# An antibody Fv against phosphoribosyl-AMP cyclohydrolase

The target is phosphoribosyl-AMP cyclohydrolase: MVELDFEKLGGLIPVIAQDYKTNEVLMMAFMNSESWEMTAKTGYVHYWSRSRNCLWKKGESSGNIQEVKEIRVDCDSDCILIKINQIGDAACHTGYRSCFYKKVEGDKIIISGSKVFDPAEKYAGVNGDIK

The starting template is an antibody Fv, with VH and VL each numbered sequentially from its first residue: VH: EVQLQESGPSLVKPSQTLSLTCSVTGDSIDNLYWSWIRKFPGNKLEYMGYINTFGYIEYHPSLKSRISITRDTSKNQHYLQLSSVTTEDTATYYCANISEDYWGEGTLVTVSA VL: DIVLTQSPATLSVTPGDSVSLSCRASQSVGEYLHWYQQKSHESPRLLIKYTKFLESGIPSRFSGSGSGTDFTLSINSVETEDFGMYFCQQVFTEPPTFGGGTKLEIK

Predicted complex (target, then binder):
Amino acid sequence: MVELDFEKLGGLIPVIAQDYKTNEVLMMAFMNSESWEMTAKTGYVHYWSRSRNCLWKKGESSGNIQEVKEIRVDCDSDCILIKINQIGDAACHTGYRSCFYKKVEGDKIIISGSKVFDPAEKYAGVNGDIK
Amino acid sequence: EVQLQESGPSLVKPSQTLSLTCSVTGDSIDNLYWSWIRKFPGNKLEYMGYINTFGYIEYHPSLKSRISITRDTSKNQHYLQLSSVTTEDTATYYCANISEDYWGEGTLVTVSA
Amino acid sequence: DIVLTQSPATLSVTPGDSVSLSCRASQSVGEYLHWYQQKSHESPRLLIKYTKFLESGIPSRFSGSGSGTDFTLSINSVETEDFGMYFCQQVFTEPPTFGGGTKLEIK
Repeated sequence: MVELDFEKLGGLIPVIAQDYKTNEVLMMAFMNSESWEMTAKTGYVHYWSRSRNCLWKKGESSGNIQEVKEIRVDCDSDCILIKINQIGDAACHTGYRSCFYKKVEGDKIIISGSKVFDPAEKYAGVNGDIK
Repeated sequence: EVQLQESGPSLVKPSQTLSLTCSVTGDSIDNLYWSWIRKFPGNKLEYMGYINTFGYIEYHPSLKSRISITRDTSKNQHYLQLSSVTTEDTATYYCANISEDYWGEGTLVTVSA
Repeated sequence: DIVLTQSPATLSVTPGDSVSLSCRASQSVGEYLHWYQQKSHESPRLLIKYTKFLESGIPSRFSGSGSGTDFTLSINSVETEDFGMYFCQQVFTEPPTFGGGTKLEIK
């Protein structure tokens, strides 16, 4: 039985989602004990939404489901690394493969990531034209 | 890479318990979900149930009163037991991890007096 | 339980024909539907996950569409290797369930 330390962060554990084929870090979010149990039971990644304080089945409305392929726990049992298959290729609602598409370069932030889809047609021109 | 092999008797008498073993081998044997599926002589597939690495189990409702799926993590084996069998349980039995498209070769089990 | 009804039960065609196989669910399964092929004396083979995502190594003549209760597997220009059984599977609710199958046979 896996024992996780939810107490250090007030009932939450940080979770890193990583592409199971490439090891690309796709996103980071949080689980509480409920979202952990649902993830382990179903094999679909469930996070805990801090903003609305509820269970969040990743991809339920967008179709960008995250299938669990492997789960690793850090040395203190207070952080989880989940290797996933990202259905639909985009982990981020902005259409990017990874949510970490903003690169810090000096004192500015530049867009540096693989765009999979354009969330809306009116944003396509902005994303495509702006460097 | 992951290989599955079913084993057990090919002939079982009515009212007895059918018992099968699924052996899992390969480079990536940390698959999370292991299922049993059967195919009847009329080419009809029935998902029987699963067990995962955390011990969660789900069974097809029609089988719930007579099915047991268990595992031995030290042997990388999963077991199917189906009690009180009838000739209607004659089928080819597969173990699988269907989300990963890993299937055993299947084993035909005939229930006959 | 979610019942999947596949039609037609048998489809007789000649190589080169294009065909569509239907899978209908008794209630909505969203896009949580997979398609399998099974040839004689072989284990099932996954063709398509989540309605439309083609598995690696599956020829592009295969495609899937639909949502909710109505799903279609299409084969553009059937080849001789494509004959066999085709099954849909819903993975929306546990345990997953399969359709009754469509047999694709040579005419």

Every structure and ranking here is computed; no binding measurement supports them, so they should be read as predictions.

## 1. VH Ser99Asn/VL Val91Thr

The double mutant is a better predicted binder than the template. Ser99, in CDR-H3, makes only slight contact with target Lys69, and Asn99 makes equally slight contact with target Glu67. In CDR-L3, Val91 just grazes target Tyr44, whereas Thr91 hydrogen-bonds to it and lies against it. Nearby, VL Phe92 gains contact with target Glu60. Threonine's added polarity probably suits the tyrosine, but the two changes come together and neither can be credited alone. Both are carried forward.

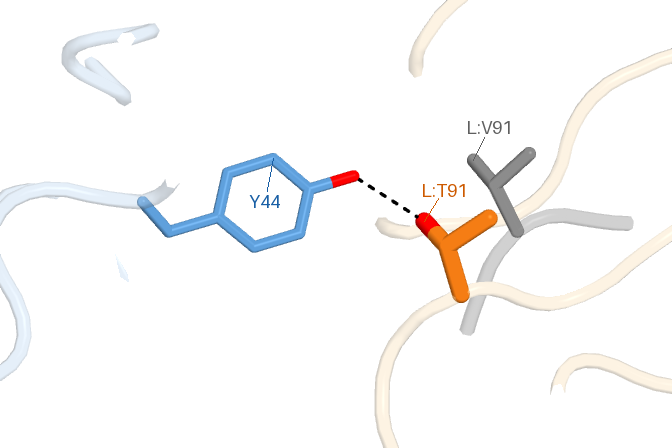
VL Val91Thr beside target Tyr44, with the old side chain in gray, the new one in orange and the target in blue. Throughout, dashed lines are the polar contacts of just the one model drawn; a bond that most other predictions lack is treated as absent in the text.

## 2. VL Tyr32Leu

This mutant comes out behind in the prediction, and the template stays as it was. Tyr32 sits in CDR-L1, where its ring touches target Tyr44, Lys57 and Ile65. Leu32 keeps only the contact with Ile65. Leucine is greasy enough for the isoleucine, but it is smaller than tyrosine and has no ring, which probably explains why it no longer covers Tyr44 and Lys57.

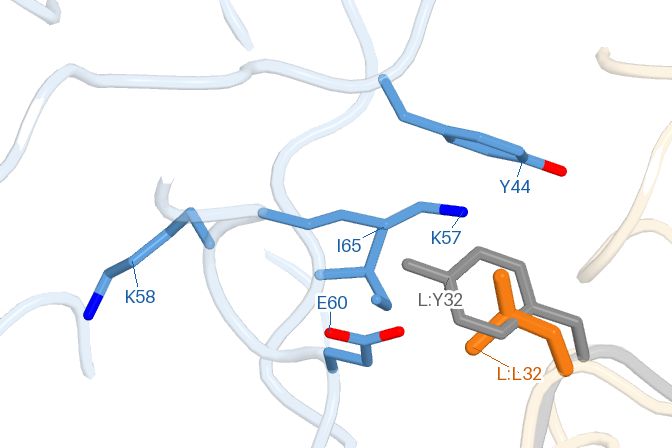
VL Tyr32Leu, shown with target Tyr44, Lys57, Lys58, Glu60 and Ile65.

## 3. VL Phe53Tyr

Adding a hydroxyl to this CDR-L2 ring is predicted to be advantageous, and Tyr53 joins the template. Before and after the change, the side chain rests on target Ile87 and Gly88. The listed contacts are identical, so they do not explain the gain. What they do show is that the more polar tyrosine is accommodated here without giving up the hydrophobic contact.

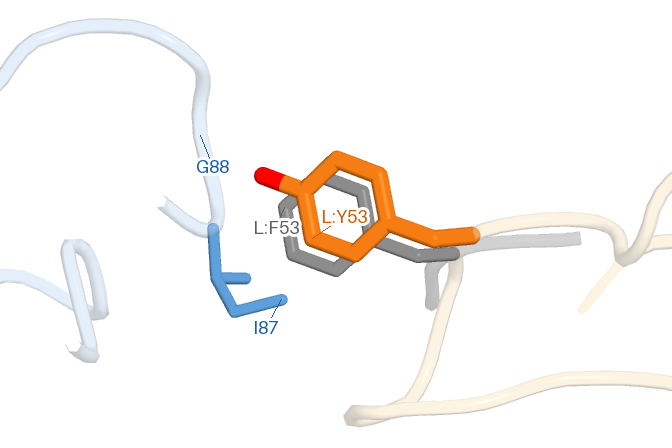
VL Phe53Tyr, shown with target Ile87 and Gly88.

## 4. VH Phe54Tyr/VL Tyr50Trp

Together these changes are predicted to be strongly damaging, so neither is kept. In CDR-H2, Tyr54 covers the same target residues as Phe54, Ala40 and Ile71. In CDR-L2, Trp50 still lies against target Tyr44, Ile65, Glu67 and Ile87, but the hydrogen bonds that Tyr50 makes to Tyr44 and Glu67 are gone. VL Thr91 also loses its packing against Tyr44. The lost polar contacts are a plausible cause, though the pair cannot be separated.

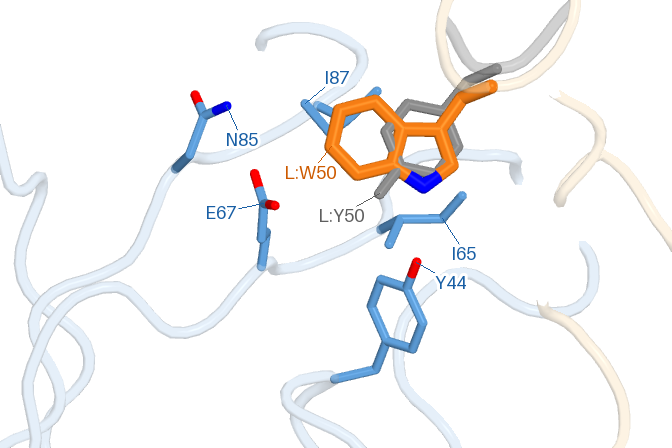
VL Tyr50Trp, shown with target Tyr44, Ile65, Glu67, Asn85 and Ile87.

## 5. VH Asp30Tyr

Here the mutant is a better predicted binder, and it becomes the template. Asp30, in CDR-H1, places a negative charge close to target Glu70, which is also negative. Tyr30 removes that clash of like charges and instead lies against target Tyr20 and Lys69. Relief from repulsion and the new aromatic contact both probably help; the model does not say which matters more.

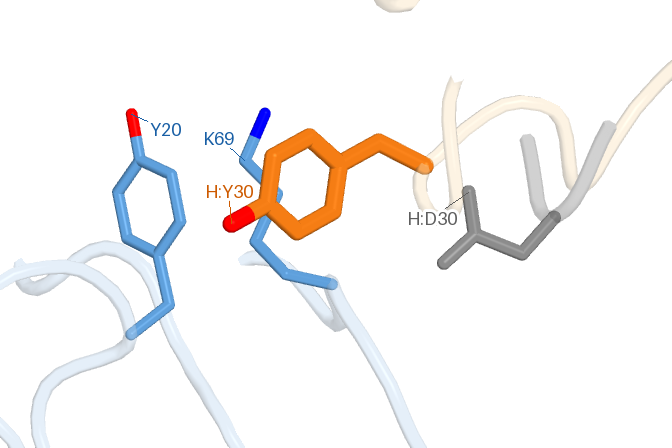
VH Asp30Tyr, with the old binder laid onto the new pose, shown with target Tyr20 and Lys69.

## 6. VH Tyr33Leu

The change is predicted to be deleterious, and Tyr33 is retained. In the template this CDR-H1 side chain hydrogen-bonds to the target backbone at Ala40, Lys41 and Gly43, and its ring covers Lys41, Thr42 and Gly43. Leu33 keeps little more than a glancing contact with Thr42. VH Asn52 picks up a hydrogen bond to the Lys41 backbone, evidently not enough to compensate in the prediction. Leucine lacks both the ring and the hydroxyl, so this mutant alone cannot say which loss counts.

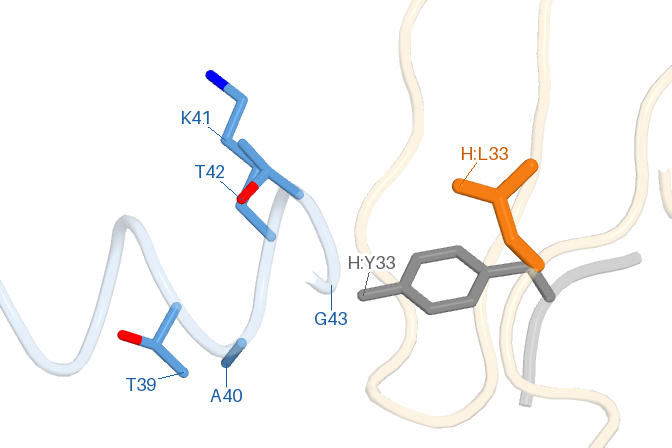
VH Tyr33Leu, shown with target Thr39, Ala40, Lys41, Thr42 and Gly43.

## 7. VL Phe92Trp

Enlarging this CDR-L3 ring makes a far poorer predicted binder, and the template is unchanged. Phe92 touches target Glu60 while its own backbone hydrogen-bonds to target Lys57. Trp92 still reaches Glu60 and adds side-chain contact with Lys57, but the backbone hydrogen bond disappears. The bulkier side chain probably disturbs the loop's fit, so more ring surface does not mean a better interface.

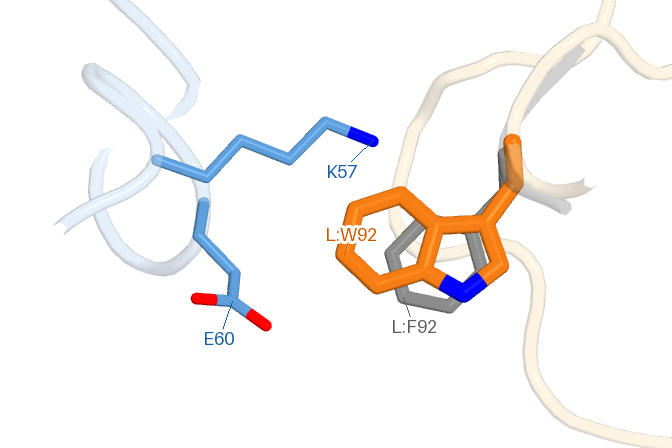
VL Phe92Trp, shown with target Lys57 and Glu60.

## 8. VL Tyr50Val

Valine at this CDR-L2 position is predicted to be severely damaging, and Tyr50 stays. The tyrosine hydrogen-bonds to target Tyr44 and Glu67 and also lies against both, along with Ile65 and Ile87. Val50 keeps the two isoleucines and gains Gly63, but loses every contact with Tyr44 and Glu67. Contacts elsewhere shift too, including the loss of the Phe92 backbone hydrogen bond to Lys57. A small, nonpolar side chain probably cannot serve the polar part of this site.

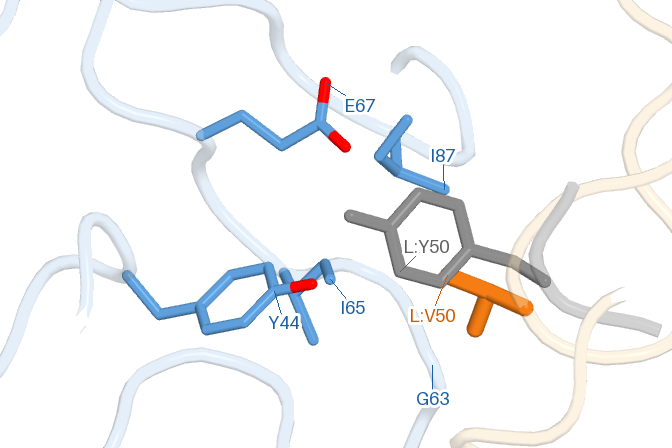
VL Tyr50Val, shown with target Tyr44, Gly63, Ile65, Glu67 and Ile87.

## 9. VH Tyr30Asn/VH Tyr33Val

This CDR-H1 double mutant falls far behind in the prediction; both tyrosines remain in the template. Tyr30 contacts target Tyr20 and Lys69, while Tyr33 engages the stretch from Ala40 to Gly43. The model cannot place the mutant reliably, so no replacement contacts can be read. Two aromatic rings are lost at once, a likely source of trouble, but the share due to each is unknown.

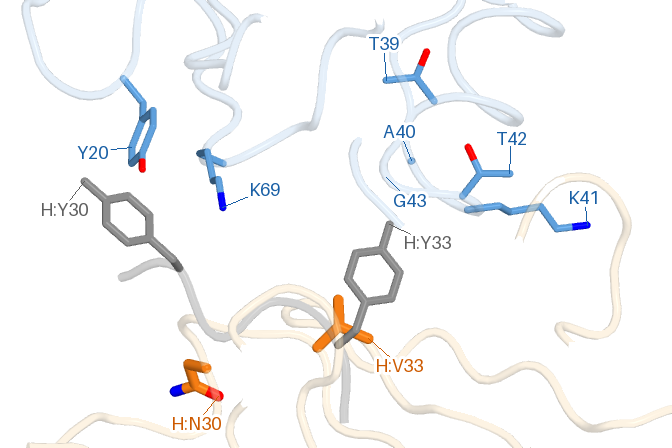
VH Tyr33Val and Tyr30Asn, with the variant laid onto the earlier design's pose, shown with target Tyr20, Thr39, Ala40, Lys41, Thr42, Gly43 and Lys69.

## 10. VH Tyr56Asn

The mutant is a much poorer predicted binder, and Tyr56 is kept. From CDR-H2, the tyrosine spreads over target Met1, Glu37, Ala40 and Lys41. Asn56 touches only Lys41. Thr91 and Phe92 in VL also lose contacts with the target, so the effect is not confined to the mutated residue. Asparagine is probably too small, and without a ring, to cover this patch.

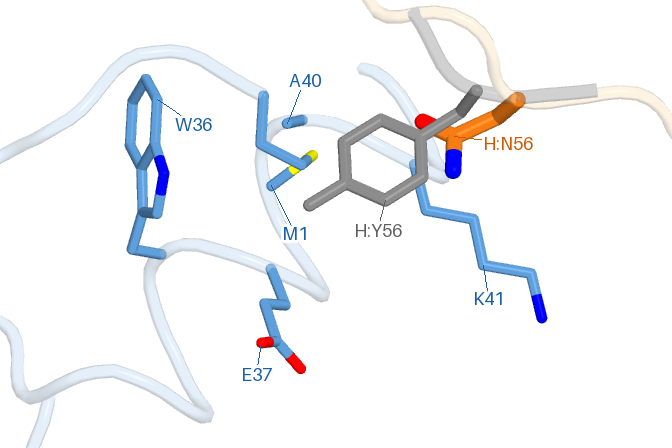
VH Tyr56Asn, shown with target Met1, Trp36, Glu37, Ala40 and Lys41.

## 11. VH Tyr56Trp

At the same position, tryptophan is predicted to be neutral, and the template keeps its tyrosine. Trp56 covers the same four target residues: Met1, Glu37, Ala40 and Lys41. The one loss listed is contact between VH Tyr33 and Lys41. The preserved coverage fits the unchanged ranking, and suggests that a broad aromatic side chain is what this patch accepts.

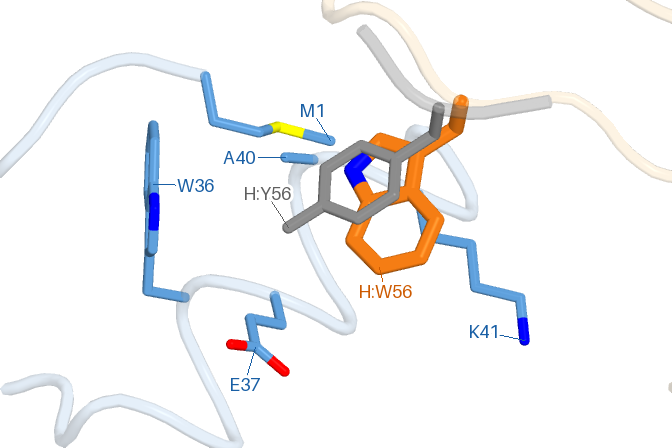
VH Tyr56Trp, shown with target Met1, Trp36, Glu37, Ala40 and Lys41.

## 12. VH Tyr33Val/VL Tyr50Arg

The pair is predicted to be highly damaging, and neither change is carried forward. Each replaces a tyrosine that both hydrogen-bonds to the target and packs against it: Tyr33 along Ala40 to Gly43, Tyr50 around Tyr44, Ile65, Glu67 and Ile87. Arg50 might be expected to attract the negative Glu67, yet the model offers no trustworthy placement in which to see it. Losing both rings is a reasonable suspect, but the blame cannot be divided.

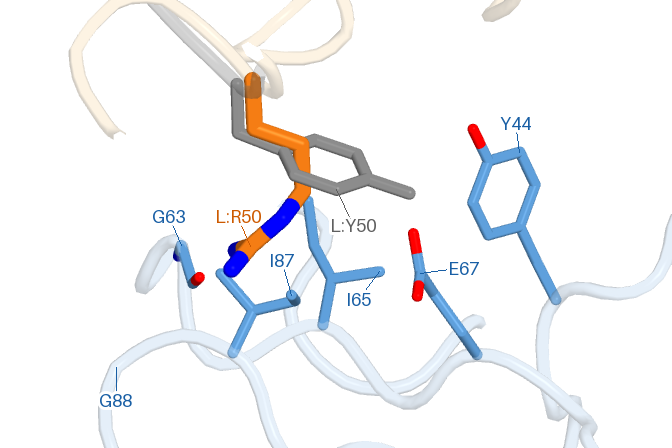
VL Tyr50Arg, with the variant laid onto the earlier design's pose, shown with target Tyr44, Gly63, Ile65, Glu67, Ile87 and Gly88.

## 13. VL Glu94Arg

Reversing the charge at this CDR-L3 position gives a poorer predicted binder, so Glu94 remains. The glutamate has only slight contact with target Lys41 and Thr42. Arg94 makes fuller contact with Thr42, and VH Glu100 gains contact with target Lys69. Despite these additions the ranking drops, perhaps because a positive side chain is now near the positive Lys41.

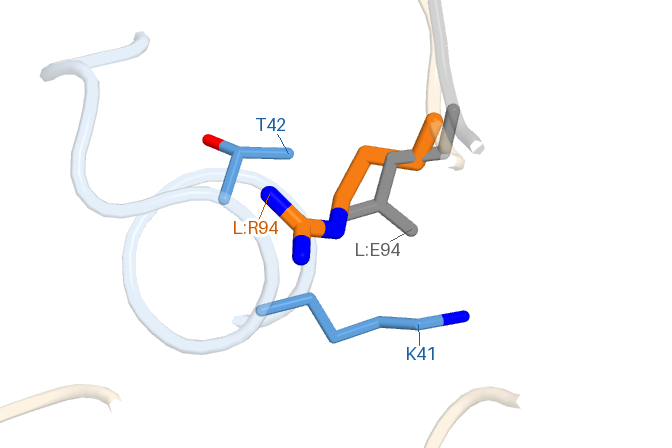
VL Glu94Arg, shown with target Lys41 and Thr42.

## 14. VL Tyr50His

Histidine is predicted to be tolerated, ranking about level with the template, which keeps Tyr50. His50 retains the hydrogen bond to target Glu67 and still lies against Tyr44, Ile65 and Ile87. It gives up the hydrogen bond to Tyr44 and the packing on Glu67. An aromatic ring that also offers polarity is probably enough here.

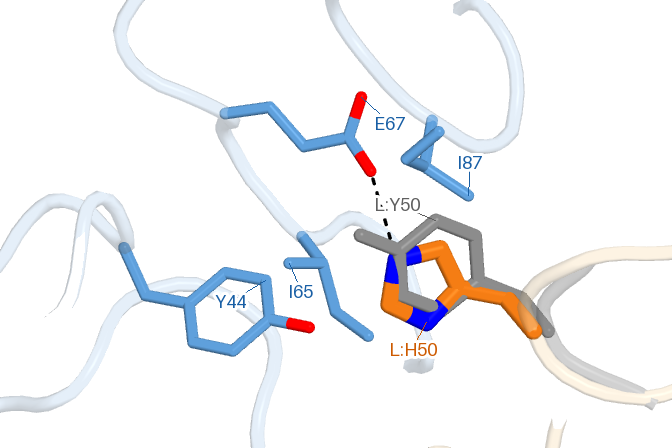
VL Tyr50His, shown with target Tyr44, Ile65, Glu67 and Ile87.

## 15. VH Tyr33Phe

Removing only the hydroxyl is predicted to be beneficial, and Phe33 enters the template. The side chain loses its hydrogen bonds to the backbone of target Ala40, Lys41 and Gly43, along with its contact on Lys41, but its ring stays against Thr42 and Gly43. VH Asn52 gains a hydrogen bond to the Lys41 backbone. Set beside the poorer Leu33, this suggests that the ring matters more than the hydroxyl.

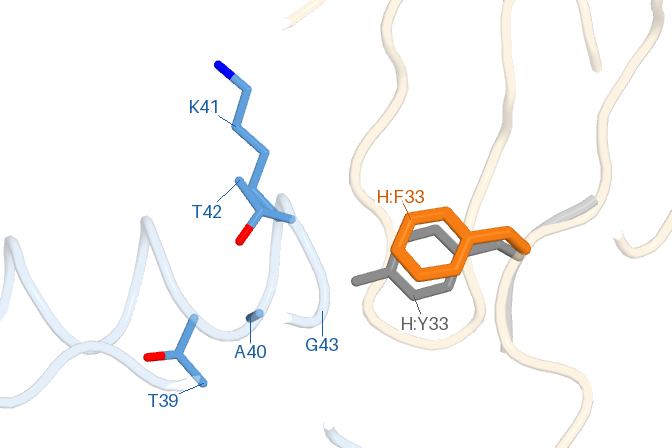
VH Tyr33Phe, shown with target Thr39, Ala40, Lys41, Thr42 and Gly43.

## The final design

This last template is the overall best, and a far better predicted binder than the starting design. It carries VH Asp30Tyr, Tyr33Phe and Ser99Asn, with VL Phe53Tyr and Val91Thr, and its interface is modelled with confidence.

The final design, VH and VL: VH: EVQLQESGPSLVKPSQTLSLTCSVTGDSIYNLFWSWIRKFPGNKLEYMGYINTFGYIEYHPSLKSRISITRDTSKNQHYLQLSSVTTEDTATYYCANINEDYWGEGTLVTVSA VL: DIVLTQSPATLSVTPGDSVSLSCRASQSVGEYLHWYQQKSHESPRLLIKYTKYLESGIPSRFSGSGSGTDFTLSINSVETEDFGMYFCQQTFTEPPTFGGGTKLEIK

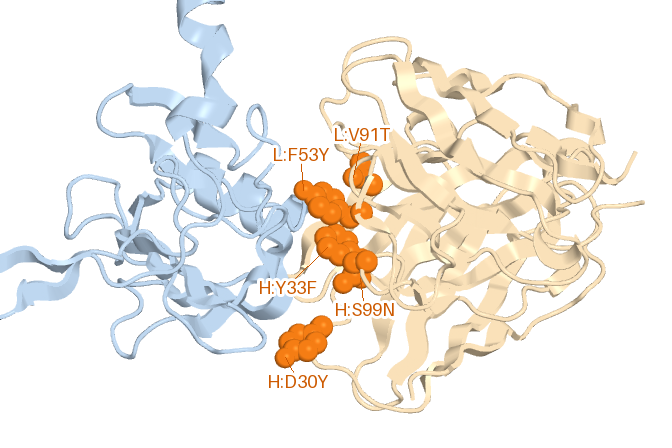
The whole final complex, with the target in pale blue, the binder in pale orange and the side chains that differ from the start as orange spheres.

## What this target wants from a binder

The predictions favor aromatic side chains from VH over the target's Ala40 to Gly43 stretch and its surroundings. Position 33 wants a ring, with phenylalanine ahead of tyrosine and leucine behind both. Position 56 wants a broad one: tyrosine and tryptophan rank alike, while asparagine is far worse. At position 30, tyrosine is favored over an aspartate that sits near Glu70.

On VL, position 50 favors a ring that can also hydrogen-bond to Glu67. Tyrosine and histidine both serve, and valine fails badly; tryptophan and arginine appear only in poor pairs, so their own effects remain uncertain. Tyrosine is preferred to leucine at 32 and to phenylalanine at 53. Phenylalanine at 92 should not be enlarged to tryptophan. Threonine at 91 looks promising beside Tyr44, though it was tried only together with VH Ser99Asn.

Charge needs matching as well. In the final model, VH Glu58 and Glu100 form salt bridges with target Lys41 and Lys69, and VL Lys49 pairs with Glu67. These residues were never varied, so their importance is inferred from contacts alone. The predictions advise against arginine at VL 94, near Lys41, and more broadly against trading a well-placed ring for a small or purely aliphatic side chain.